Substitutions in a nanobody designed against Helicobacter pylori CheW

The target was the chemotaxis protein CheW from Helicobacter pylori.

Target sequence: MSNQLKDLFERQKEASAGSKQEDNEEVLQFIGFIIGDEEYAIPILNILEIVKPIGYTRVPETPNYVLGVFNLRGNVFPLISLRLKFGLKAEKQNKDTRYLVVRHNDQIAGFFIDRLTEAIRIKQTDIDPVPETLSDNNNLTYGIGKQNDRLVTILRVEEILKKDF

Starting nanobody, numbered sequentially along the chain: QWQLVESGGGLVQAGGSLRLSCTASGRTGLPYAMGWYRQTAGNEREWVAYILISGSTNYADSVKGRFTISRDNAKNTVYLQMNSLKPEDTAVYYCAAASDTSSFEDPDDEGISWGQGTPVTVSS

The predicted pose of the binder on its target:
Amino acid sequence: MSNQLKDLFERQKEASAGSKQEDNEEVLQFIGFIIGDEEYAIPILNILEIVKPIGYTRVPETPNYVLGVFNLRGNVFPLISLRLKFGLKAEKQNKDTRYLVVRHNDQIAGFFIDRLTEAIRIKQTDIDPVPETLSDNNNLTYGIGKQNDRLVTILRVEEILKKDF
Amino acid sequence: QWQLVESGGGLVQAGGSLRLSCTASGRTGLPYAMGWYRQTAGNEREWVAYILISGSTNYADSVKGRFTISRDNAKNTVYLQMNSLKPEDTAVYYCAAASDTSSFEDPDDEGISWGQGTPVTVSS
Repeated sequence: MSNQLKDLFERQKEASAGSKQEDNEEVLQFIGFIIGDEEYAIPILNILEIVKPIGYTRVPETPNYVLGVFNLRGNVFPLISLRLKFGLKAEKQNKDTRYLVVRHNDQIAGFFIDRLTEAIRIKQTDIDPVPETLSDNNNLTYGIGKQNDRLVTILRVEEILKKDF
Repeated sequence: QWQLVESGGGLVQAGGSLRLSCTASGRTGLPYAMGWYRQTAGNEREWVAYILISGSTNYADSVKGRFTISRDNAKNTVYLQMNSLKPEDTAVYYCAAASDTSSFEDPDDEGISWGQGTPVTVSS
């Protein structure tokens, strides 16, 4: 498990410390969503808000996966297409499209996603971390979570937010 | 759709307090947004407060400083502590849940789930 995932897990435990129940099972919470044919998840502590699409304005001289900027409640944020970031073909916006407004430290952006699935609770023992040596080219994945018969790729928000431009 | 069961309503004198609760069930996932609307006779439902799964909160201006919303994700339950109640707070309070903020903020959105309502009466 990456150090950042461990830190997020500890902060989630502290955020729920008011209940401090005797549940010994370590459970992490995520928002699940679809990009292409795969399910991905982002820790809930990285999510500021989930909204329906908002109009955006293209910004010249940015990578193709930066769709533009959008205004949410008076603040302007970049909009990142996760499809394009993952090397998939672009998809037109539809009724299921959402923006995940995410944060890591002082960086905030919207992630354009194909559709939500659900908020997910995954036991720590059901997360298979990806060794950093195997992920050094793309480094976008914390690990693979298992929930029943489905596999969910847990993303590293901080790596997606790193600018190449 | 989540099934939402509210409790805690009743009759209280102005200046008094009540605590509402609402438990969500019927689905395996947690509601991303939970909160309350209220409705007086002859009027549309009015948003009161919501809390996101992360703990982030939002309040209508009319209740800021008097109402506090909180959430226990382990119990899938949301609470509304209503203090310094005024006769204008008299309404039927409806628990609501949704998978995104935009849906929660639009009471006509088909993605919002509703409770049965719990009446609150604040006498002068």

All structures and outcomes were computed, so gains and losses refer to predicted interface quality and not to measured affinity.

In round 1, Ser54Met/Glu105Gln made no appreciable predicted difference, and the starting design remained the parent. In CDR2, Met54 rested against target Ile47, which serine had only grazed, while in CDR3 the neutral Gln105 gave up the salt bridge from Glu105 to target Arg73. The added hydrophobic contact may have offset the lost charge pair, or neither may have mattered much.

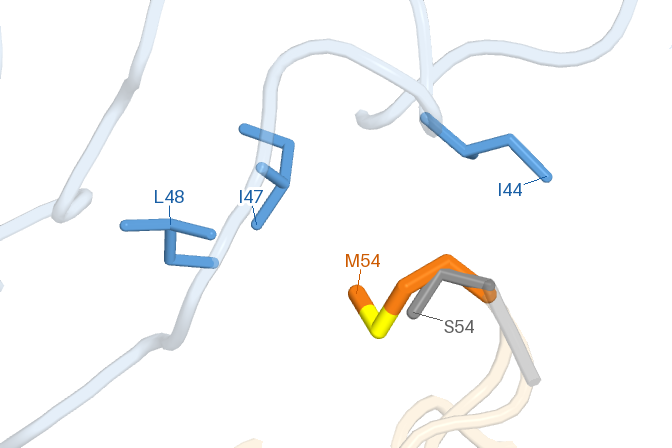
Ser54Met with target Ile44, Ile47 and Leu48; close-ups show the old side chain in gray, the new in orange and target residues in blue. The close-ups each come from a single predicted structure, whose polar contacts are dashed; the text goes by what most predictions agree on, which may be fewer bonds.

Round 2 introduced Asp100Val and gave a large predicted loss. Asp100 in CDR3 had lain against target Ile50 and Arg98, forming a salt bridge with the arginine. Valine instead met target Ile31 and Ala119 in a different binding pose, suggesting that the carboxylate had helped to fix the loop's position on CheW.

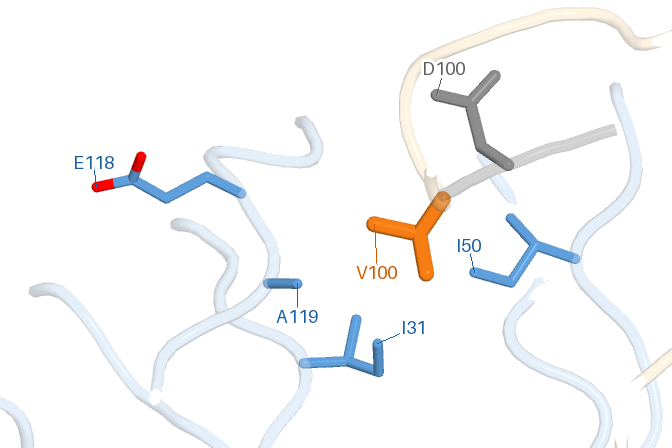
Asp100Val with target Ile31, Ile50, Glu118 and Ala119, the parent superimposed on the new pose.

Gly29Ile/Leu30Ser, in round 3, left the prediction essentially unchanged and was not retained. In CDR1, Ile29 lost glycine's faint contact with target Glu118 and Ala119, and Ser30 exchanged leucine's packing against target Arg121 for a hydrogen bond to target Gln29. The pose shifted, with new contacts, including binder Pro31 against target Ala119, apparently compensating for those lost.

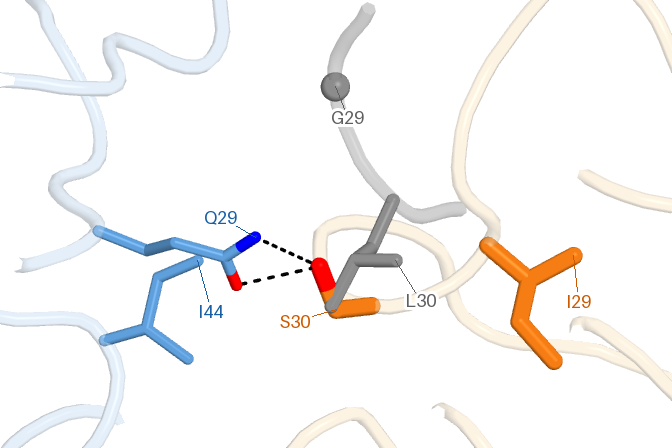
Gly29Ile/Leu30Ser with target Gln29 and Ile44, the parent superimposed on the new pose.

In round 4, Tyr32Leu produced a predicted loss. The CDR1 tyrosine had packed against target Ile50 and hydrogen-bonded to its backbone, whereas leucine, which lacks both ring and hydroxyl, lay against target Ala119. The shifted pose gained hydrogen bonds from binder Tyr50 to target Glu49 and Arg73, but these evidently did not make up the difference.

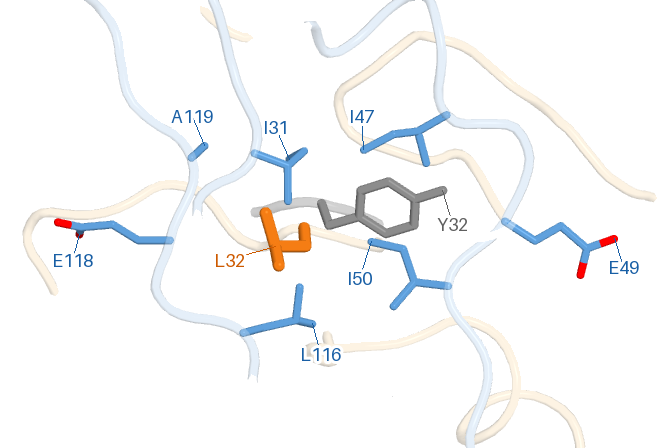
Tyr32Leu with target Ile31, Ile47, Glu49, Ile50, Leu116, Glu118 and Ala119.

Round 5 tested Leu30Ser/Pro107Leu, with a neutral predicted result that left the parent in place. Ser30 replaced packing against target Arg121 with a hydrogen bond to it and paired its backbone with that of target Ala119. Binder position 107 made no lasting contact in either form. Binder Arg27 gained a salt bridge to target Glu118, while those from Glu105 to target Arg73 and Asp109 to target Lys52 disappeared, so these two appeared replaceable.

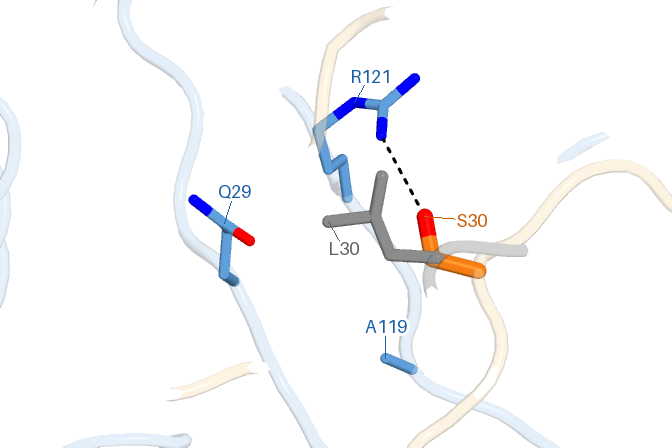
Leu30Ser with target Gln29, Ala119 and Arg121.

For Leu30Trp/Asp100Gln, in round 6, the predicted loss was large. Leu30 had contacted target Arg121 and Asp100 had paired with target Arg98, but the variant could not be placed reliably on CheW. Removal of the negative charge was a plausible cause, consistent with round 2, although the bulky tryptophan may also have contributed.

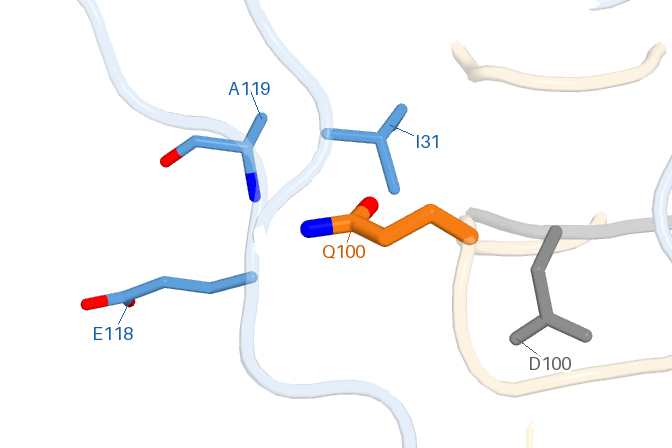
Asp100Gln with target Ile31, Glu118 and Ala119, the parent superimposed on the new pose.

Round 7 made the single substitution Asp109Trp, at a large predicted loss. The CDR3 aspartate had formed a salt bridge with target Lys52, and with tryptophan no dependable binding arrangement emerged. Because that bridge had vanished without net cost in round 5, the large aromatic side chain may have done additional harm, perhaps by disturbing the loop.

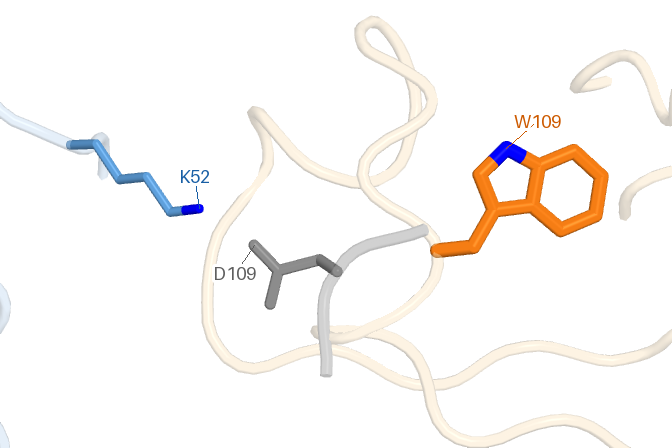
Asp109Trp with target Lys52.

In round 8, Thr101Val/Glu105Tyr led to a large predicted loss, and the binder's placement became uncertain. Thr101 had packed against target Glu49 and hydrogen-bonded to the backbone of target Ile50 through both its main chain and its hydroxyl. Valine has a similar shape but no hydroxyl, and tyrosine cannot reproduce the Glu105 salt bridge to target Arg73. Since that bridge had been dispensable earlier, the missing hydroxyl or the added ring seemed a likelier cause.

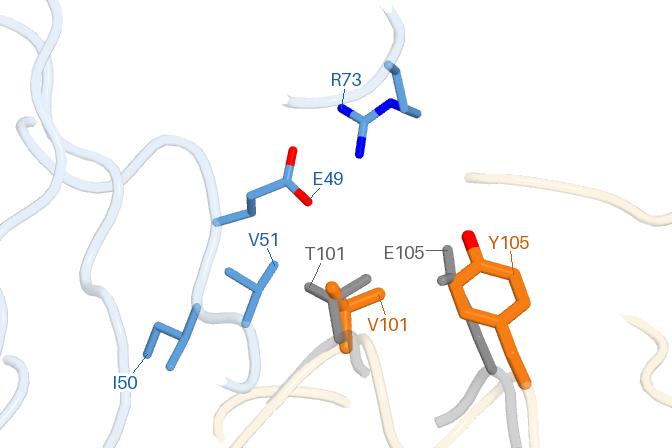
Thr101Val/Glu105Tyr with target Glu49, Ile50, Val51 and Arg73.

Leu30Val/Ser103Asn was evaluated in round 9 and showed a large predicted loss, with no trustworthy model of the complex. In the parent, Leu30 leaned on target Arg121, and Ser103 only brushed target Lys52 and Arg98. Serine had been tolerated at position 30, which cast some suspicion on Asn103, but these modest contacts did not explain the size of the loss.

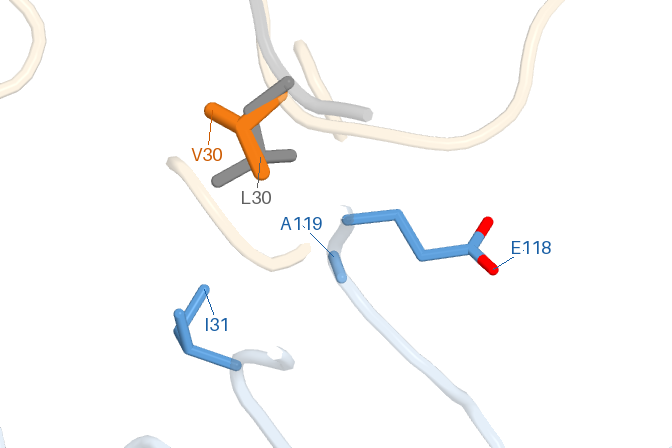
Leu30Val with target Ile31, Glu118 and Ala119, the parent superimposed on the new pose.

Round 10 combined Gly29Phe/Ser99Arg for a slight predicted gain, and this variant became the parent. Ser99 had scarcely reached target Ile50 and Leu116, whereas the longer Arg99 packed against Leu116 and hydrogen-bonded to the backbone of target Thr117. Arginine suits such a site because it carries hydrogen-bond donors on an aliphatic stem. Phe29 made no persistent contact, but the two substitutions were not separated. As the pose shifted, binder Leu30, Pro31 and Leu52 settled against target Ile44, Ala119 and Glu49, respectively, while Tyr32 stopped packing against target Ile50 and the Glu105 salt bridge was lost.

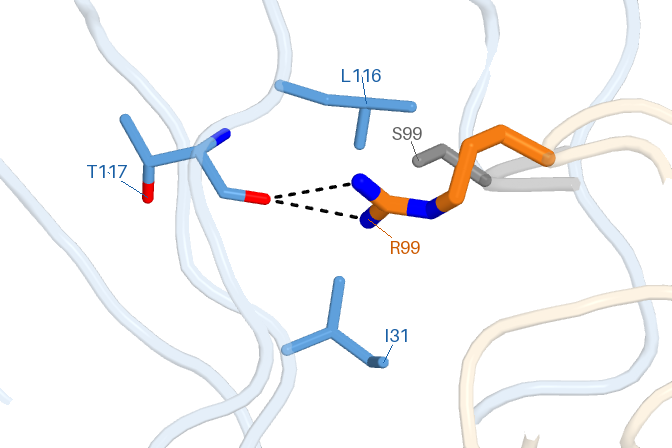
Ser99Arg with target Ile31, Leu116 and Thr117.

In round 11, Thr101Leu/Ser102Leu incurred a large predicted loss. Thr101 had hydrogen-bonded to target Glu49 and the Ile50 backbone, and Ser102 had lain against target Lys52 and bonded to its backbone. The variant had no well-defined position on the target. Leucines cannot make the hydroxyl-mediated bonds and were probably too large for so close an approach to the CheW main chain.

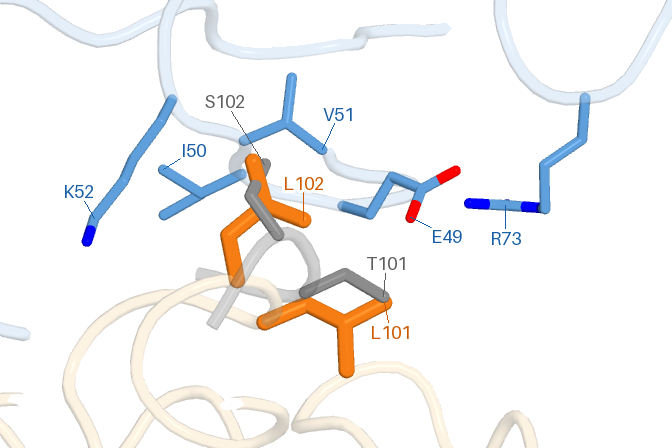
Thr101Leu/Ser102Leu with target Glu49, Ile50, Val51, Lys52 and Arg73.

Ile112Leu, the substitution of round 12, resulted in a predicted loss. Neither side chain at this CDR3 position held a contact with CheW, yet a backbone hydrogen bond between binder Ser54 and target Leu48 disappeared. The altered branching may have changed how the loops were supported, though the contacts offered no direct explanation.

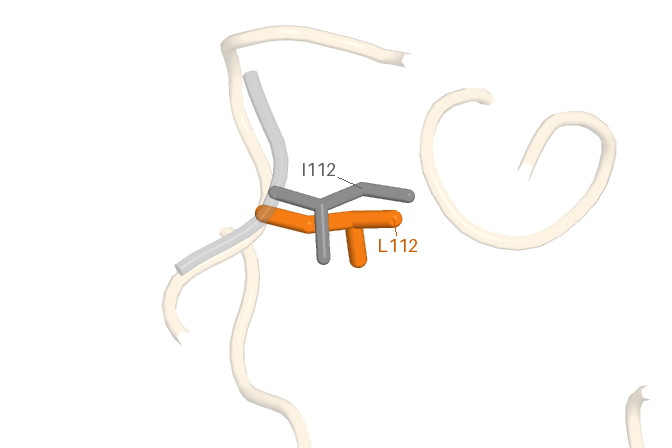
Ile112Leu, with no target residue near enough to be drawn.

Round 13 applied Phe29Gly/Leu52Phe and returned a large predicted loss. The restored Gly29 hydrogen-bonded through its backbone to target Glu118, while Phe52 lost leucine's packing against target Glu49 and only skimmed target Leu48. The binder shifted, separating Leu30, Pro31 and Ile53 from target Ile44, Ala119 and Ile50, respectively. Either a poorly fitting ring in CDR2 or a more flexible CDR1 could have been responsible.

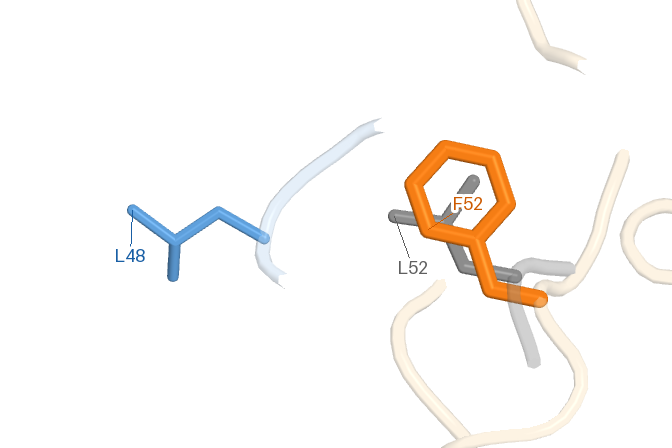
Leu52Phe with target Leu48, the parent superimposed on the new pose.

In round 14, Tyr50Gln yielded a predicted gain and was carried forward. The CDR2 tyrosine had made only marginal contact with target Arg73, and glutamine made no consistent contact at all. A smaller, more flexible residue may have accommodated the neighboring loops better, but no new interaction accounted for the gain.

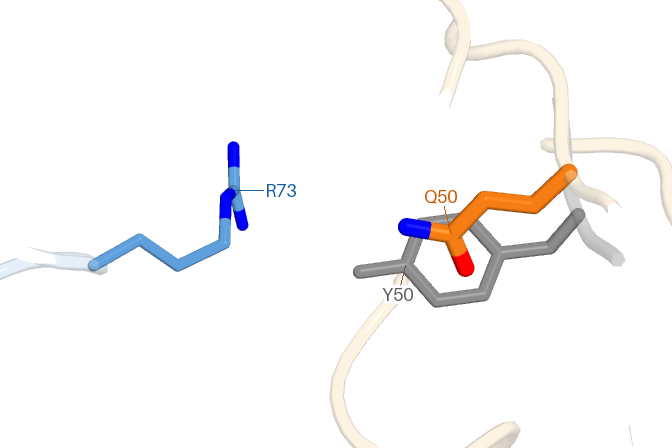
Tyr50Gln with target Arg73.

Round 15 tested Ala33Val, which gave a predicted gain and joined the parent. This CDR1 position had no sustained contact with CheW before or after. Elsewhere, binder Glu105 recovered its salt bridge with target Arg73, while Ser54 lost its backbone-to-backbone bond with target Leu48 and Asp100 its packing against target Lys52. The effect was presumably indirect, perhaps through tighter packing within the nanobody.

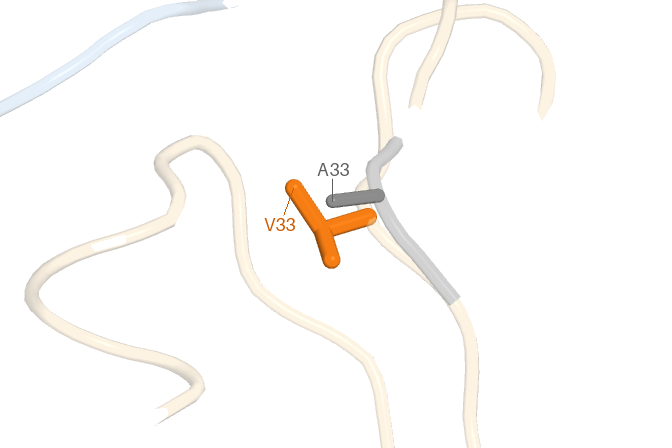
Ala33Val, with no target residue near enough to be drawn.

With Leu52Gly/Asp100Val, round 16 registered a large predicted loss, and the complex could not be modelled with confidence. Glycine removed the side chain that had rested on target Glu49. Valine replaced an aspartate that had packed against target Ile50, Val51 and Arg98 and paired with the arginine's charge. The result agreed with round 2, although the share due to Gly52 remained unknown.

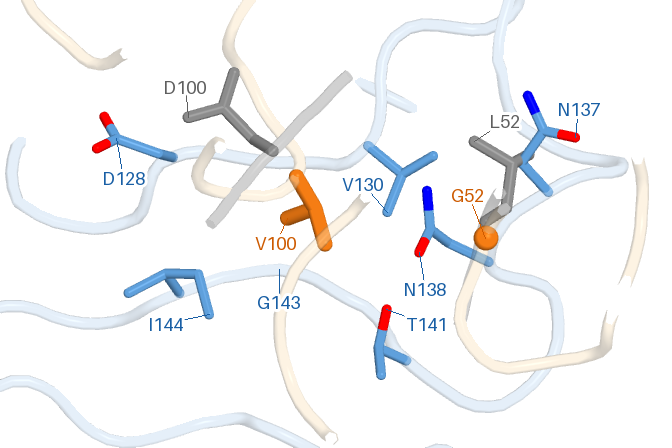
Leu52Gly/Asp100Val with target Asp128, Val130, Asn137, Asn138, Thr141, Gly143 and Ile144, the parent superimposed on the new pose.

Thr28Trp, in round 17, brought neither a clear predicted gain nor a loss and was not kept. The CDR1 threonine had lightly touched target Ala119, whereas tryptophan lay against target Arg121. Binder Pro31 gained contact with target Ile44 and Ser54 regained its backbone pairing with target Leu48, but Leu30 left target Gln29. The extra aromatic surface seemed to offer little net benefit.

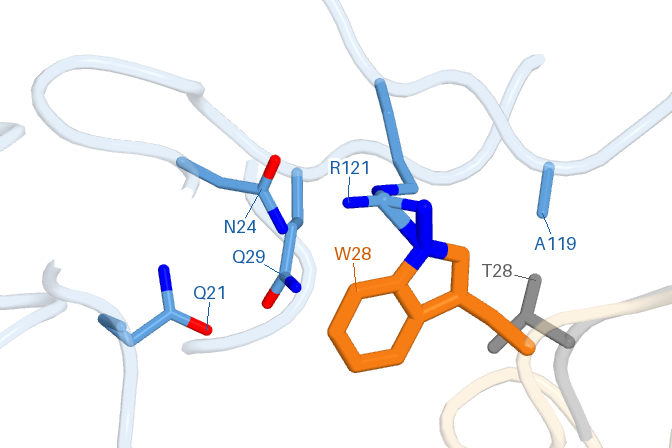
Thr28Trp with target Gln21, Asn24, Gln29, Ala119 and Arg121.

In round 18, Arg99Thr caused a large predicted loss. The packing against target Leu116 and the hydrogen bond to the target Thr117 backbone gave way to glancing contacts with target Ile50, Arg98 and Leu116. The pose shifted, bringing binder Thr28 and Phe29 onto target Glu118 while Leu30 and Pro31 lost their previous packing. This single substitution suggested that arginine's reach helped to hold the parent's pose.

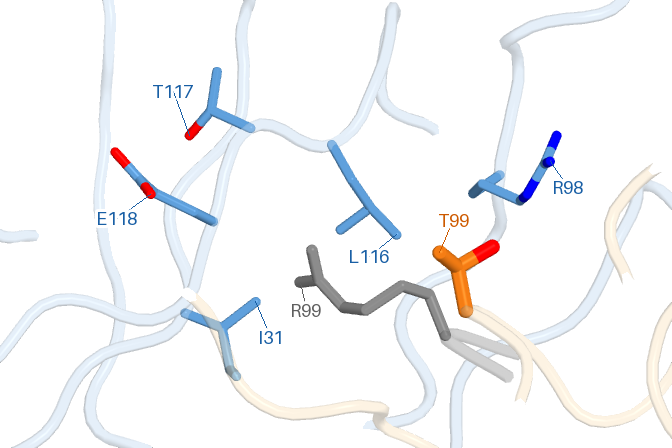
Arg99Thr with target Ile31, Arg98, Leu116, Thr117 and Glu118.

The best design was that of round 15, which carried Gly29Phe/Ala33Val/Tyr50Gln/Ser99Arg. It showed a large predicted gain over the starting nanobody, and its interface was modelled with confidence.

Final sequence: QWQLVESGGGLVQAGGSLRLSCTASGRTFLPYVMGWYRQTAGNEREWVAQILISGSTNYADSVKGRFTISRDNAKNTVYLQMNSLKPEDTAVYYCAAARDTSSFEDPDDEGISWGQGTPVTVSS

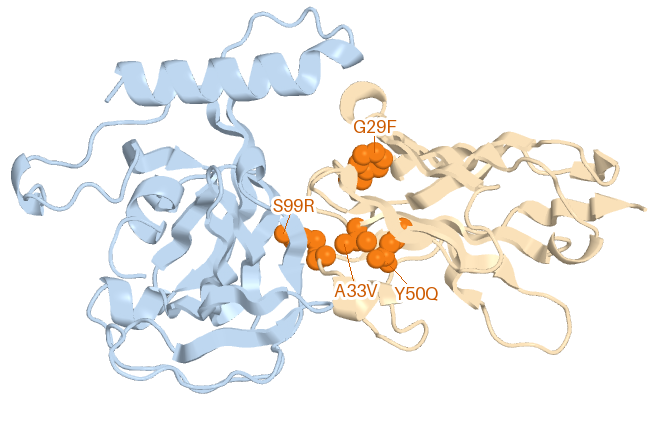
The final complex, with CheW in pale blue, the nanobody in pale orange and side chains that differ from the start as orange spheres.

Overall, the predictions favored a binder whose CDR3 engaged target residues Glu49 to Lys52, together with Arg98, Leu116 and Thr117. The preferred side chains were a long hydrogen-bond donor at binder position 99 (Arg99), an acid facing target Arg98 (Asp100), and small hydroxyl-bearing residues beside the target backbone (Thr101 and Ser102). Binder Glu105 and Asp109 complemented target Arg73 and Lys52, although these salt bridges could sometimes be traded for other contacts. Nonpolar packing came from binder Leu30 on target Gln29 and Ile44, Pro31 on Ala119, Leu52 on Glu49, and Ile53 on Ile44, Ile47 and Ile50, while binder Ser54 bonded to the target Leu48 backbone.

Away from direct contact, the predictions preferred valine to alanine at binder position 33, glutamine to tyrosine at 50, and isoleucine to leucine at 112. They disfavored removing the charge of Asp100, shortening Arg99 to threonine, placing tryptophan at 109 and, in the starting pose, replacing Tyr32 with leucine. Hydrophobic replacements at 101 and 102 and phenylalanine or glycine at 52 were also disfavored, though these were tested only in paired substitutions.